# Substitutions in a minibinder against a DUF4258 protein

The target was a DUF4258 domain-containing protein from the Parcubacteria group, possibly represented here by a single domain. Its site comprised several strands, a neighboring helical surface and adjoining loops.

Target sequence: MIIFTNHALKRMRERKVSRAQVLETIKNPEIEIVEDGNIKLARRGFAGKSLEVAIENGGNKTIVITLYWL

Starting sequence of the 94-residue binder: QQPRLSPEESEESVRRLRELFGLVHARFAAGLRSPEDQRLAERLARHYGRAQAYGVEDPAVEEAARAFVASLSPEEARRFERRVDVYAYDFENQ

Predicted complex (target, then binder):
């Protein structure tokens, strides 16, 4: 189950990132980077630019914290 | 979740944020990136994330944040903003 934080939803609006792009990046990442704590960065390319999504995995939940274009 | 801040707590939060943004921005503009400078930037991110979680808003803080972020390399800006968002999430879920 994937949950979007209020901050993630705000960043999606500000940065013109669709829900589909976020979900594709989480489900089919091209690169994964382990960050501090339980935070993982998932990265995937879309039409010549890369999306990076910061997530926290907890049990059966994946929490989308923030995202940005590289 | 989060308890509301009193007016006094909100004012102190704003004052501290303006101070920290000014301090970190000045040091980074001087090219300083020591471990201590990075820890100070992390403290700033934590305080700003906390302010976002509690709904503290101030035009001068937002302008300082915008100016600071604009002065960073793209990678530094992404990292700083990511750290703020992670802290805000953590405070919202205490």
């Amino acid at each position: 189950m994937i949950i979007f934080t209020n901050h993630a939803l705000k960043r999606m609006r500000e940065r013109k990132v669709s829900r589909a792009q976020v979900l594709e990046t989480i489900k089919n990442p091209e690169i994964e980077i382990v960050e501090d704590g339980n935070i993982k960065l998932a990265r995937r390319g879309f039409a010549g630019k890369s999306l990076e999504v910061a997530i926290e995995n907890g049990g059966n939940k994946t929490i989308v914290i923030t995202l940005y274009w590289l | 979740q989060q308890p509301r801040l009193s007016p006094e707590e909100s004012e102190e939060s704003v004052r501290r944020l303006r101070e920290l943004f000014g301090l970190v921005h000045a040091r980074f503009a001087a090219g300083l990136r020591s471990p201590e400078d990075q820890r100070l930037a992390e403290r700033l991110a934590r305080h700003y994330g906390r302010a976002q979680a509690y709904g503290v808003e101030d035009p001068a803080v937002e302008e300082a944040a915008r100016a600071f972020v604009a002065s960073l390399s793209p990678e530094e800006a992404r990292r700083f903003e990511r750290r703020v968002d992670v802290y805000a999430y953590d405070f919202e879920n205490q």

All structures and binding outcomes below came from computation, not experiment. In each round, a script altered the working design, meaning the best design up to that point, and the variant was compared with it. Substitutions always refer to the binder.

## Round 1: p.Glu92Asp

With p.Glu92Asp, the working design's predicted affinity was retained. Glu92, in helix 4, had hydrogen-bonded to target His7, whereas the shorter aspartate made no stable contact. That bond appeared dispensable. The substitution was not kept.

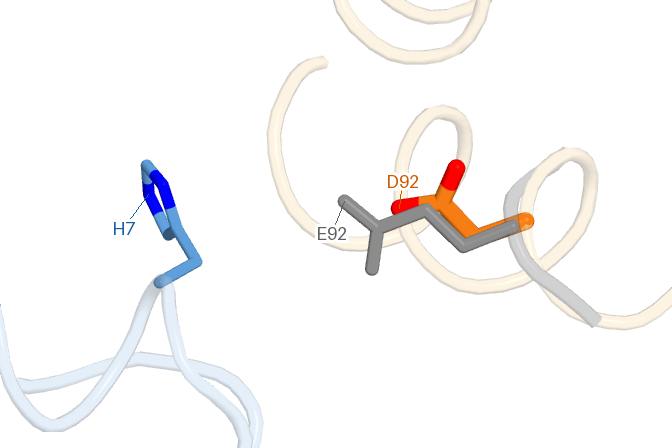
Close-up of p.Glu92Asp beside target His7, with the old side chain in gray, the new one in orange and target residues in blue. The close-ups each come from a single predicted structure, whose polar contacts are dashed; a bond that most other predictions lack is treated as absent in the text.

## Round 2: p.Glu81Lys/p.Asp85Glu

Against the working design, p.Glu81Lys/p.Asp85Glu was predicted to bind more weakly. In helix 4, Glu81 had formed a salt bridge with target Arg15, while Asp85 paired with target Arg11 and both touched and hydrogen-bonded to Thr66. The variant could not be placed reliably on the target. Charge reversal opposite an arginine and a longer acid were both plausible causes, which this round could not separate. The pair was discarded.

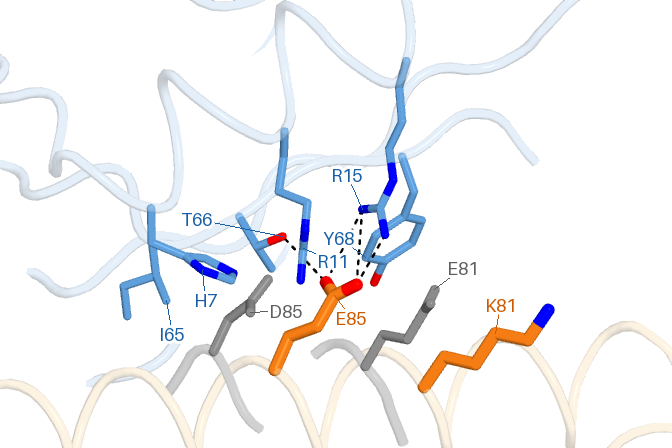
The p.Glu81Lys/p.Asp85Glu pair with target His7, Arg11, Arg15, Ile65, Thr66 and Tyr68.

## Round 3: p.Glu19Arg

For p.Glu19Arg, the computed binding verdict was neutral. Position 19, in helix 1, had no persistent target contact with either side chain, which probably explained its indifference to charge reversal. The working design was unchanged.

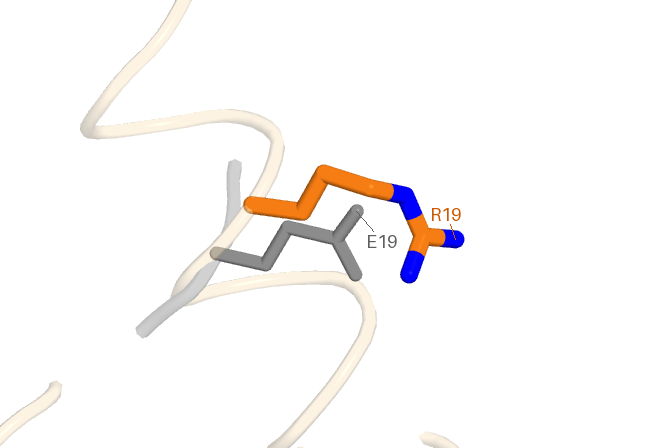
Close-up of p.Glu19Arg, with no target residue near enough to be drawn.

## Round 4: p.Glu92Tyr

Predicted binding held after p.Glu92Tyr. The hydrogen bond to target His7 disappeared and the aromatic ring found no lasting partner, although binder Tyr89 gained a packing contact with target Glu56. Position 92 again seemed to contribute little, and the substitution was not adopted.

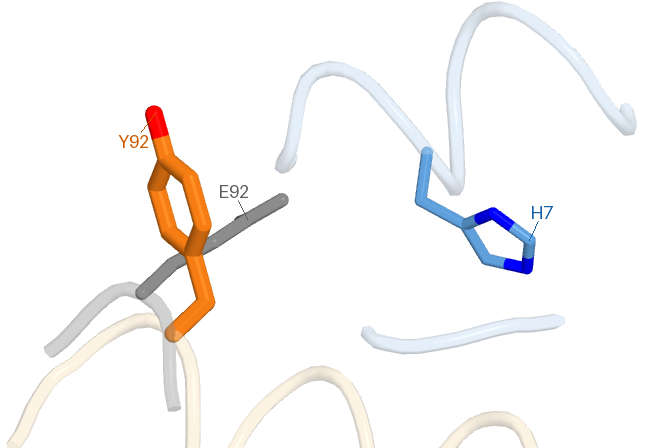
Close-up of p.Glu92Tyr near target His7.

## Round 5: p.Arg82Trp/p.Glu92Gln

With p.Arg82Trp/p.Glu92Gln, predicted affinity diminished. Arg82, in helix 4, had formed salt bridges with target Glu35 and Glu52, lain against Leu41, Ala54, Thr66 and Tyr68, and hydrogen-bonded to Tyr68. Glu92 had bonded to target His7. No dependable bound model emerged. The earlier tolerance at position 92 made loss of the arginine the likelier cause, although neither substitution was isolated. Both were dropped.

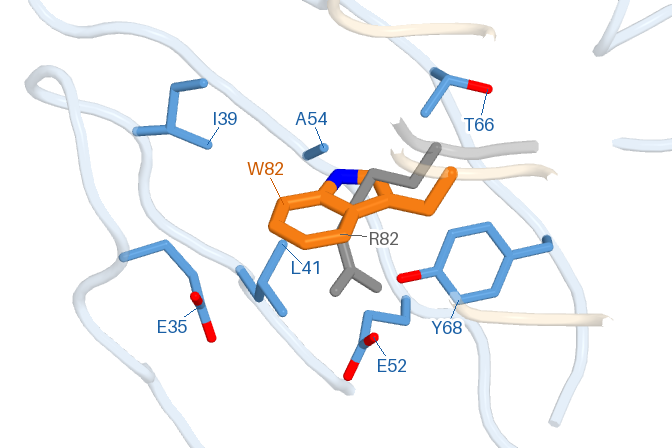
The p.Arg82Trp substitution among target Glu35, Ile39, Leu41, Glu52, Ala54, Thr66 and Tyr68.

## Round 6: p.Tyr89Ile

In modelled affinity, p.Tyr89Ile was equivalent to the working design. Tyr89, in helix 4, had rested on target Thr5, Ile63 and Ile65 and hydrogen-bonded to Glu56. Isoleucine preserved only the Thr5 and Ile65 contacts, suggesting that nonpolar packing there could suffice without the hydroxyl. Tyrosine stayed in place.

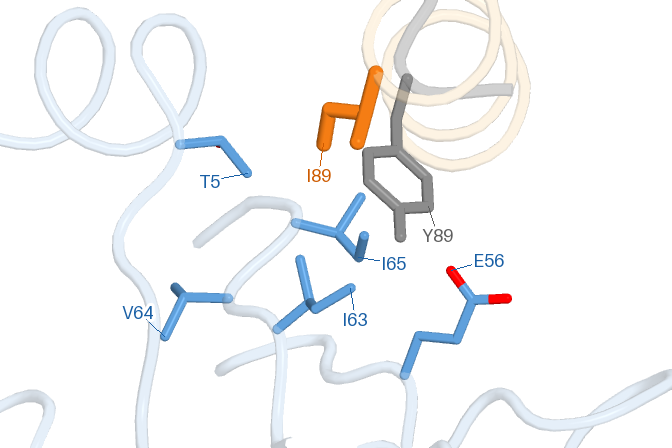
Close-up of p.Tyr89Ile with target Thr5, Glu56, Ile63, Val64 and Ile65.

## Round 7: p.Gln52Glu

The predicted effect of p.Gln52Glu on binding was neutral. Binder Gln52, in helix 2, had only grazed target His7 and Arg11. Glutamate formed a hydrogen bond to His7, but a polar bond at the interface margin may gain little over bonding to water. It was not carried forward.

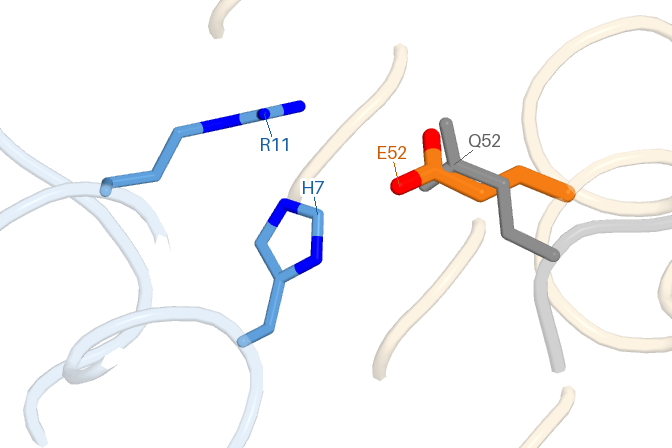
Close-up of p.Gln52Glu facing target His7 and Arg11.

## Round 8: p.Tyr89Leu

After p.Tyr89Leu, predicted binding worsened. Tyrosine had engaged target Thr5, Ile63, Ile65 and Glu56, whereas the leucine variant had no well-defined bound position. Because isoleucine had been tolerated, loss of the ring or hydroxyl alone was an insufficient explanation. Side-chain branching may have mattered, but the contacts could not establish this. Leucine was rejected.

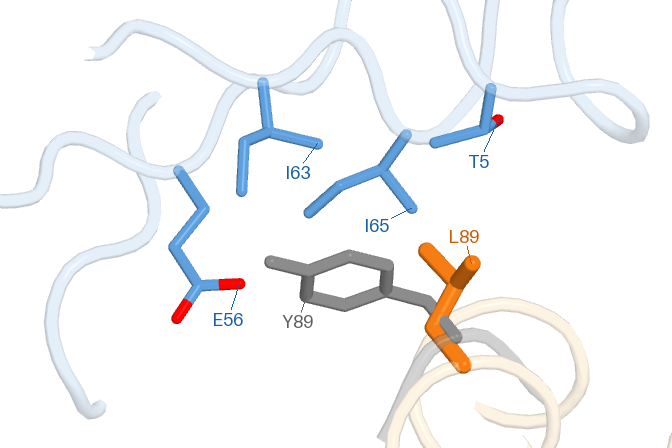
Close-up of p.Tyr89Leu with target Thr5, Glu56, Ile63 and Ile65.

## Round 9: p.Arg78Leu

Computed affinity was retained with p.Arg78Leu. Arg78, in helix 4, had lain against target Tyr68 and Leu70, and leucine kept the Tyr68 contact. Elsewhere, binder Tyr89 gained packing with target Glu56, while binder Arg79 lost its salt bridge to target Glu35. Position 78 apparently served more for packing than for charge. The working design was unchanged.

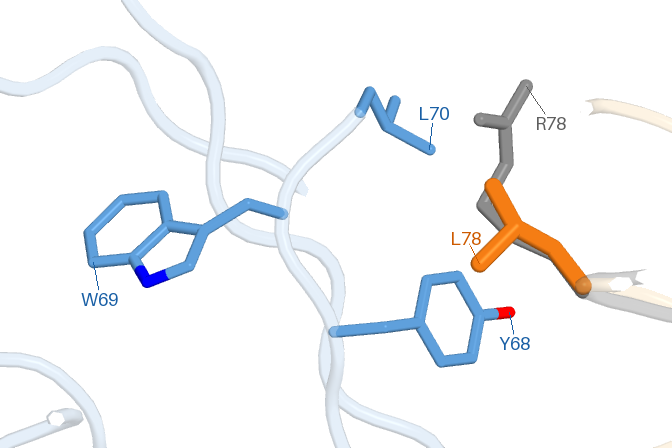
Close-up of p.Arg78Leu beside target Tyr68, Trp69 and Leu70.

## Round 10: p.Arg82Val

Relative to the working design, p.Arg82Val was predicted to be weaker, and its placement on the target was uncertain. Valine had neither the charge to pair with target Glu35 and Glu52 nor arginine's reach across Leu41, Ala54, Thr66 and Tyr68. Together with round 5, this suggested a need for a long, positively charged side chain. Arg82 remained.

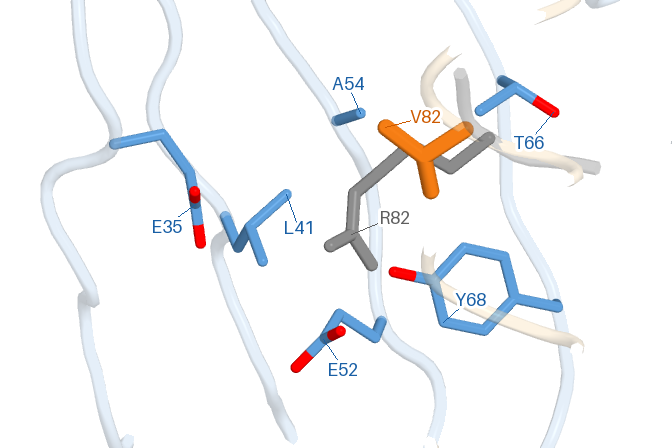
Close-up of p.Arg82Val with target Glu35, Leu41, Glu52, Ala54, Thr66 and Tyr68.

## Round 11: p.Asp90Arg

For p.Asp90Arg, the predicted binding verdict was strongly favorable. Asp90, in helix 4, had made no sustained target contact. Arginine formed a salt bridge with target Asp36, hydrogen-bonded to its backbone and lay against Ile39, while binder Tyr89 gained packing with target Glu56. The gain plausibly came from replacing a short acid near an acidic surface with a side chain long enough to engage it. This variant became the working design.

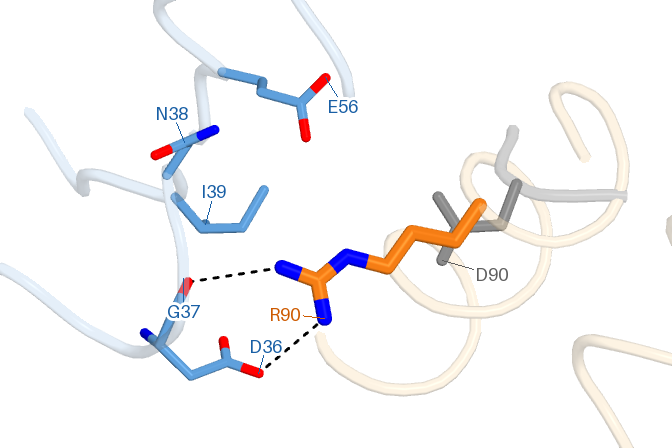
Close-up of p.Asp90Arg with target Asp36, Gly37, Asn38, Ile39 and Glu56.

## Round 12: p.Glu81Trp/p.Arg82Val

Predicted binding worsened sharply with p.Glu81Trp/p.Arg82Val. Trp81 offered no stable contact in place of the salt bridge to target Arg15. Val82 still touched target Tyr68 but lost the hydrogen bond to it, the Glu35 and Glu52 salt bridges, and the Leu41 and Ala54 packing. Binder Arg83 also lost the salt bridge and packing it had been making with target Glu35. Binder Arg78 paired with target Glu52 but came close to the like-charged Arg43.

Since valine alone had already been unfavorable, the share due to Trp81 remained unknown. Neither substitution was kept.

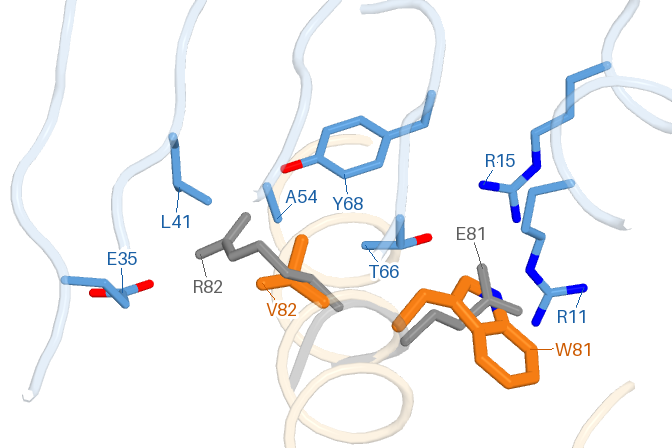
The p.Glu81Trp/p.Arg82Val pair with target Arg11, Arg15, Glu35, Leu41, Ala54, Thr66 and Tyr68.

## Round 13: p.Glu19Arg/p.Arg90Trp

With p.Glu19Arg/p.Arg90Trp, predicted affinity improved over the working design. Position 19 stayed out of steady contact. Trp90 gave up arginine's bonds to target Asp36, remained against Ile39 and hydrogen-bonded to Glu56, while binder Arg83 lost its packing with target Glu35.

A broad ring over nonpolar Ile39 was a plausible source of the gain, given that p.Glu19Arg had been neutral earlier, but tryptophan was not tested alone. Positive charge at position 90 was evidently not essential. Both substitutions were carried forward.

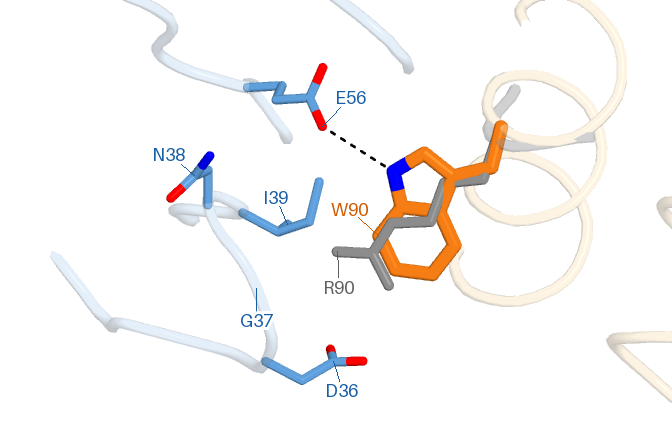
The p.Arg90Trp substitution with target Asp36, Gly37, Asn38, Ile39 and Glu56.

## Round 14: p.Arg79Glu

Compared with the working design, p.Arg79Glu was weaker in the prediction. Arg79, in helix 4, had formed a salt bridge with target Glu35, whereas glutamate made no lasting contact. Binder Trp90 also lost its hydrogen bond to target Glu56. The salt bridge had vanished without net cost in round 9, so placing an acid near Glu35 may have mattered more than breaking the pair. The substitution was discarded.

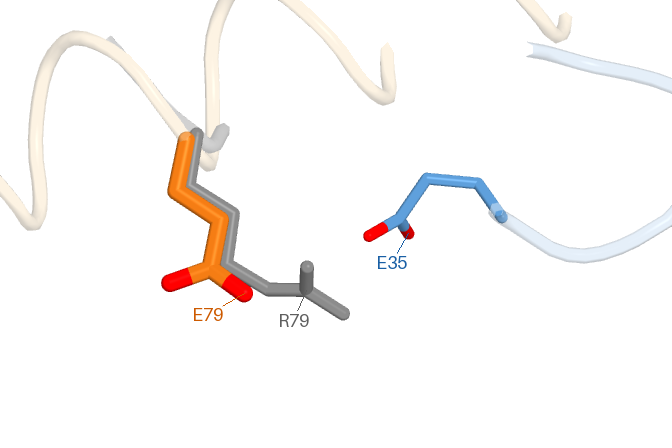
Close-up of p.Arg79Glu opposite target Glu35.

## Round 15: p.Asp85Glu

The computed binding verdict on p.Asp85Glu was strongly unfavorable. By this stage, Asp85 touched and hydrogen-bonded to both target His7 and Thr66, besides pairing with Arg11. Glutamate preserved all of these interactions, and the only contact lost was between binder Tyr89 and target Thr5.

The contacts did not explain so large a decline, although the extra methylene may have strained a close fit. This substitution could also have accounted for the result of round 2. Asp85 was retained.

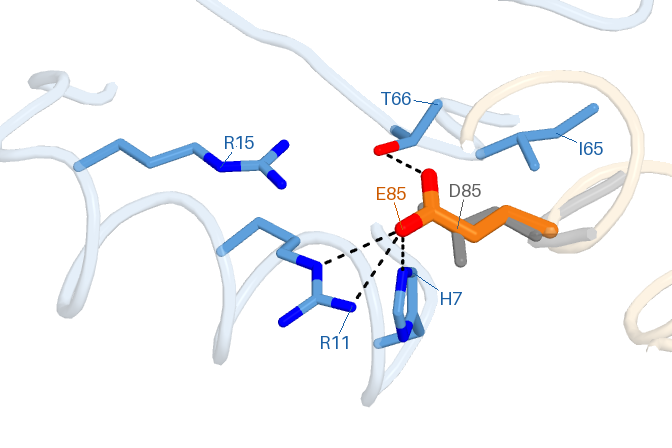
Close-up of p.Asp85Glu with target His7, Arg11, Arg15, Ile65 and Thr66.

## Round 16: p.Val86Ile

Predicted binding improved after p.Val86Ile. Both side chains at this helix 4 position rested against target Ile39, and the added carbon may have filled the nonpolar contact more completely. Binder Trp90 lost its hydrogen bond to target Glu56, suggesting that this bond was not essential. Ile86 entered the working design.

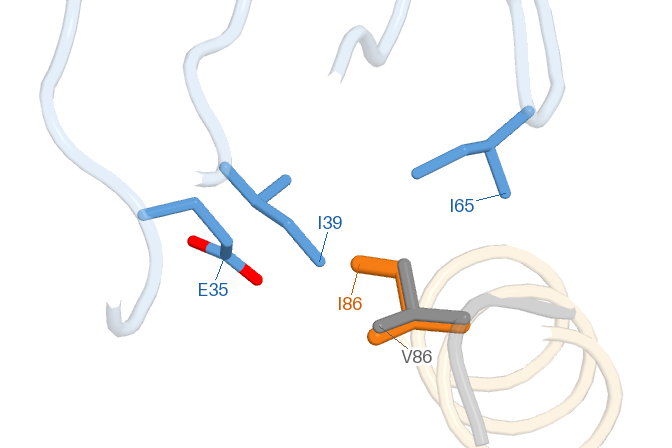
Close-up of p.Val86Ile with target Glu35, Ile39 and Ile65.

## Round 17: p.Arg78Phe

With p.Arg78Phe, modelled affinity diminished greatly. Phenylalanine kept arginine's contact with target Leu70 but not that with Tyr68. Binder Arg82 also lost its hydrogen bond to target Tyr68 and approached the positively charged target Arg43. Leucine had preserved the Tyr68 contact and been tolerated, so the rigid ring probably disturbed the arrangement around Tyr68 and binder Arg82. It was not adopted.

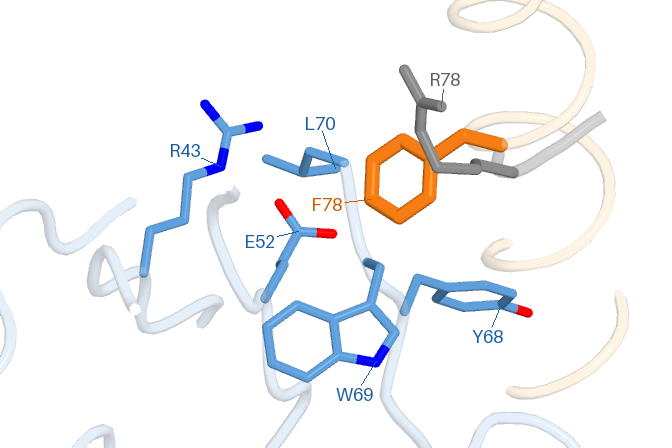
Close-up of p.Arg78Phe with target Arg43, Glu52, Tyr68, Trp69 and Leu70.

## Round 18: p.Asp85Tyr

Against the working design, p.Asp85Tyr was predicted to be much weaker, and no reliable bound arrangement was obtained. Tyrosine removed the charge that paired with target Arg11 and added bulk where aspartate had fitted against His7 and Thr66. As glutamate had also fared badly despite keeping the charge, limited space was the more consistent explanation. The substitution was rejected.

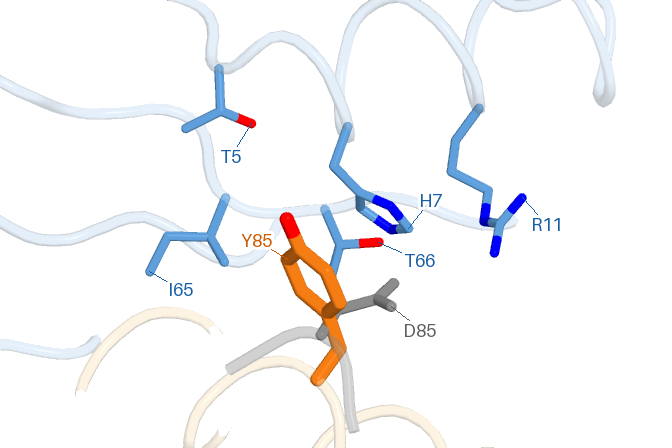
Close-up of p.Asp85Tyr with target Thr5, His7, Arg11, Ile65 and Thr66.

## The final design

The best design came from round 16 and differed from the start by p.Glu19Arg/p.Val86Ile/p.Asp90Trp. It was predicted to bind far better than the starting design, through a confidently modelled interface formed by helix 4.

Final sequence: QQPRLSPEESEESVRRLRRLFGLVHARFAAGLRSPEDQRLAERLARHYGRAQAYGVEDPAVEEAARAFVASLSPEEARRFERRVDIYAYWFENQ

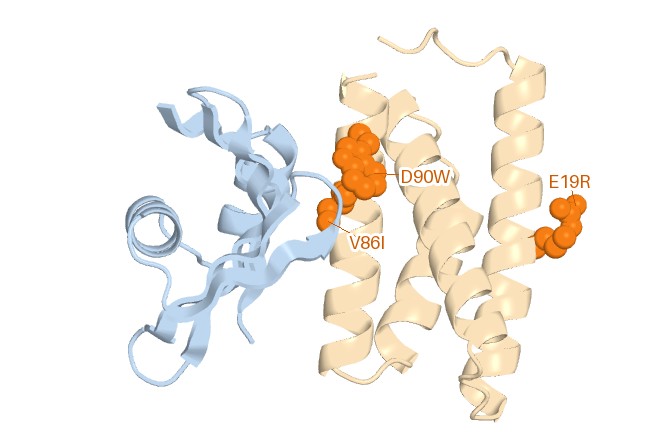
The whole final complex, with the target in pale blue, the binder in pale orange and side chains that differ from the start as orange spheres.

## What the predictions favored

The predictions favored a helix anchored by binder Arg82 and Asp85. Position 82 called for a long, basic side chain that reached target Glu35 and Glu52 while lying against Leu41 and Tyr68. Position 85 called for a short acid fitted among target His7, Arg11 and Thr66. In the final model, binder Glu81 also paired with target Arg15, and binder Arg83 with target Glu35 and Asp36, although neither was varied alone.

The gains involved the surface around target Ile39, with isoleucine at binder position 86 and a large side chain, arginine or tryptophan, at position 90. Position 89 accepted tyrosine or isoleucine against target Thr5 and Ile65, and position 78 accepted arginine or leucine against target Tyr68. Single substitutions at binder positions 19, 52 and 92 made little difference.

The predictions argued against enlarging binder Asp85, replacing Arg82 with a nonpolar residue, placing an acid at position 79 or leaving one at 90, and introducing phenylalanine at 78 or leucine at 89.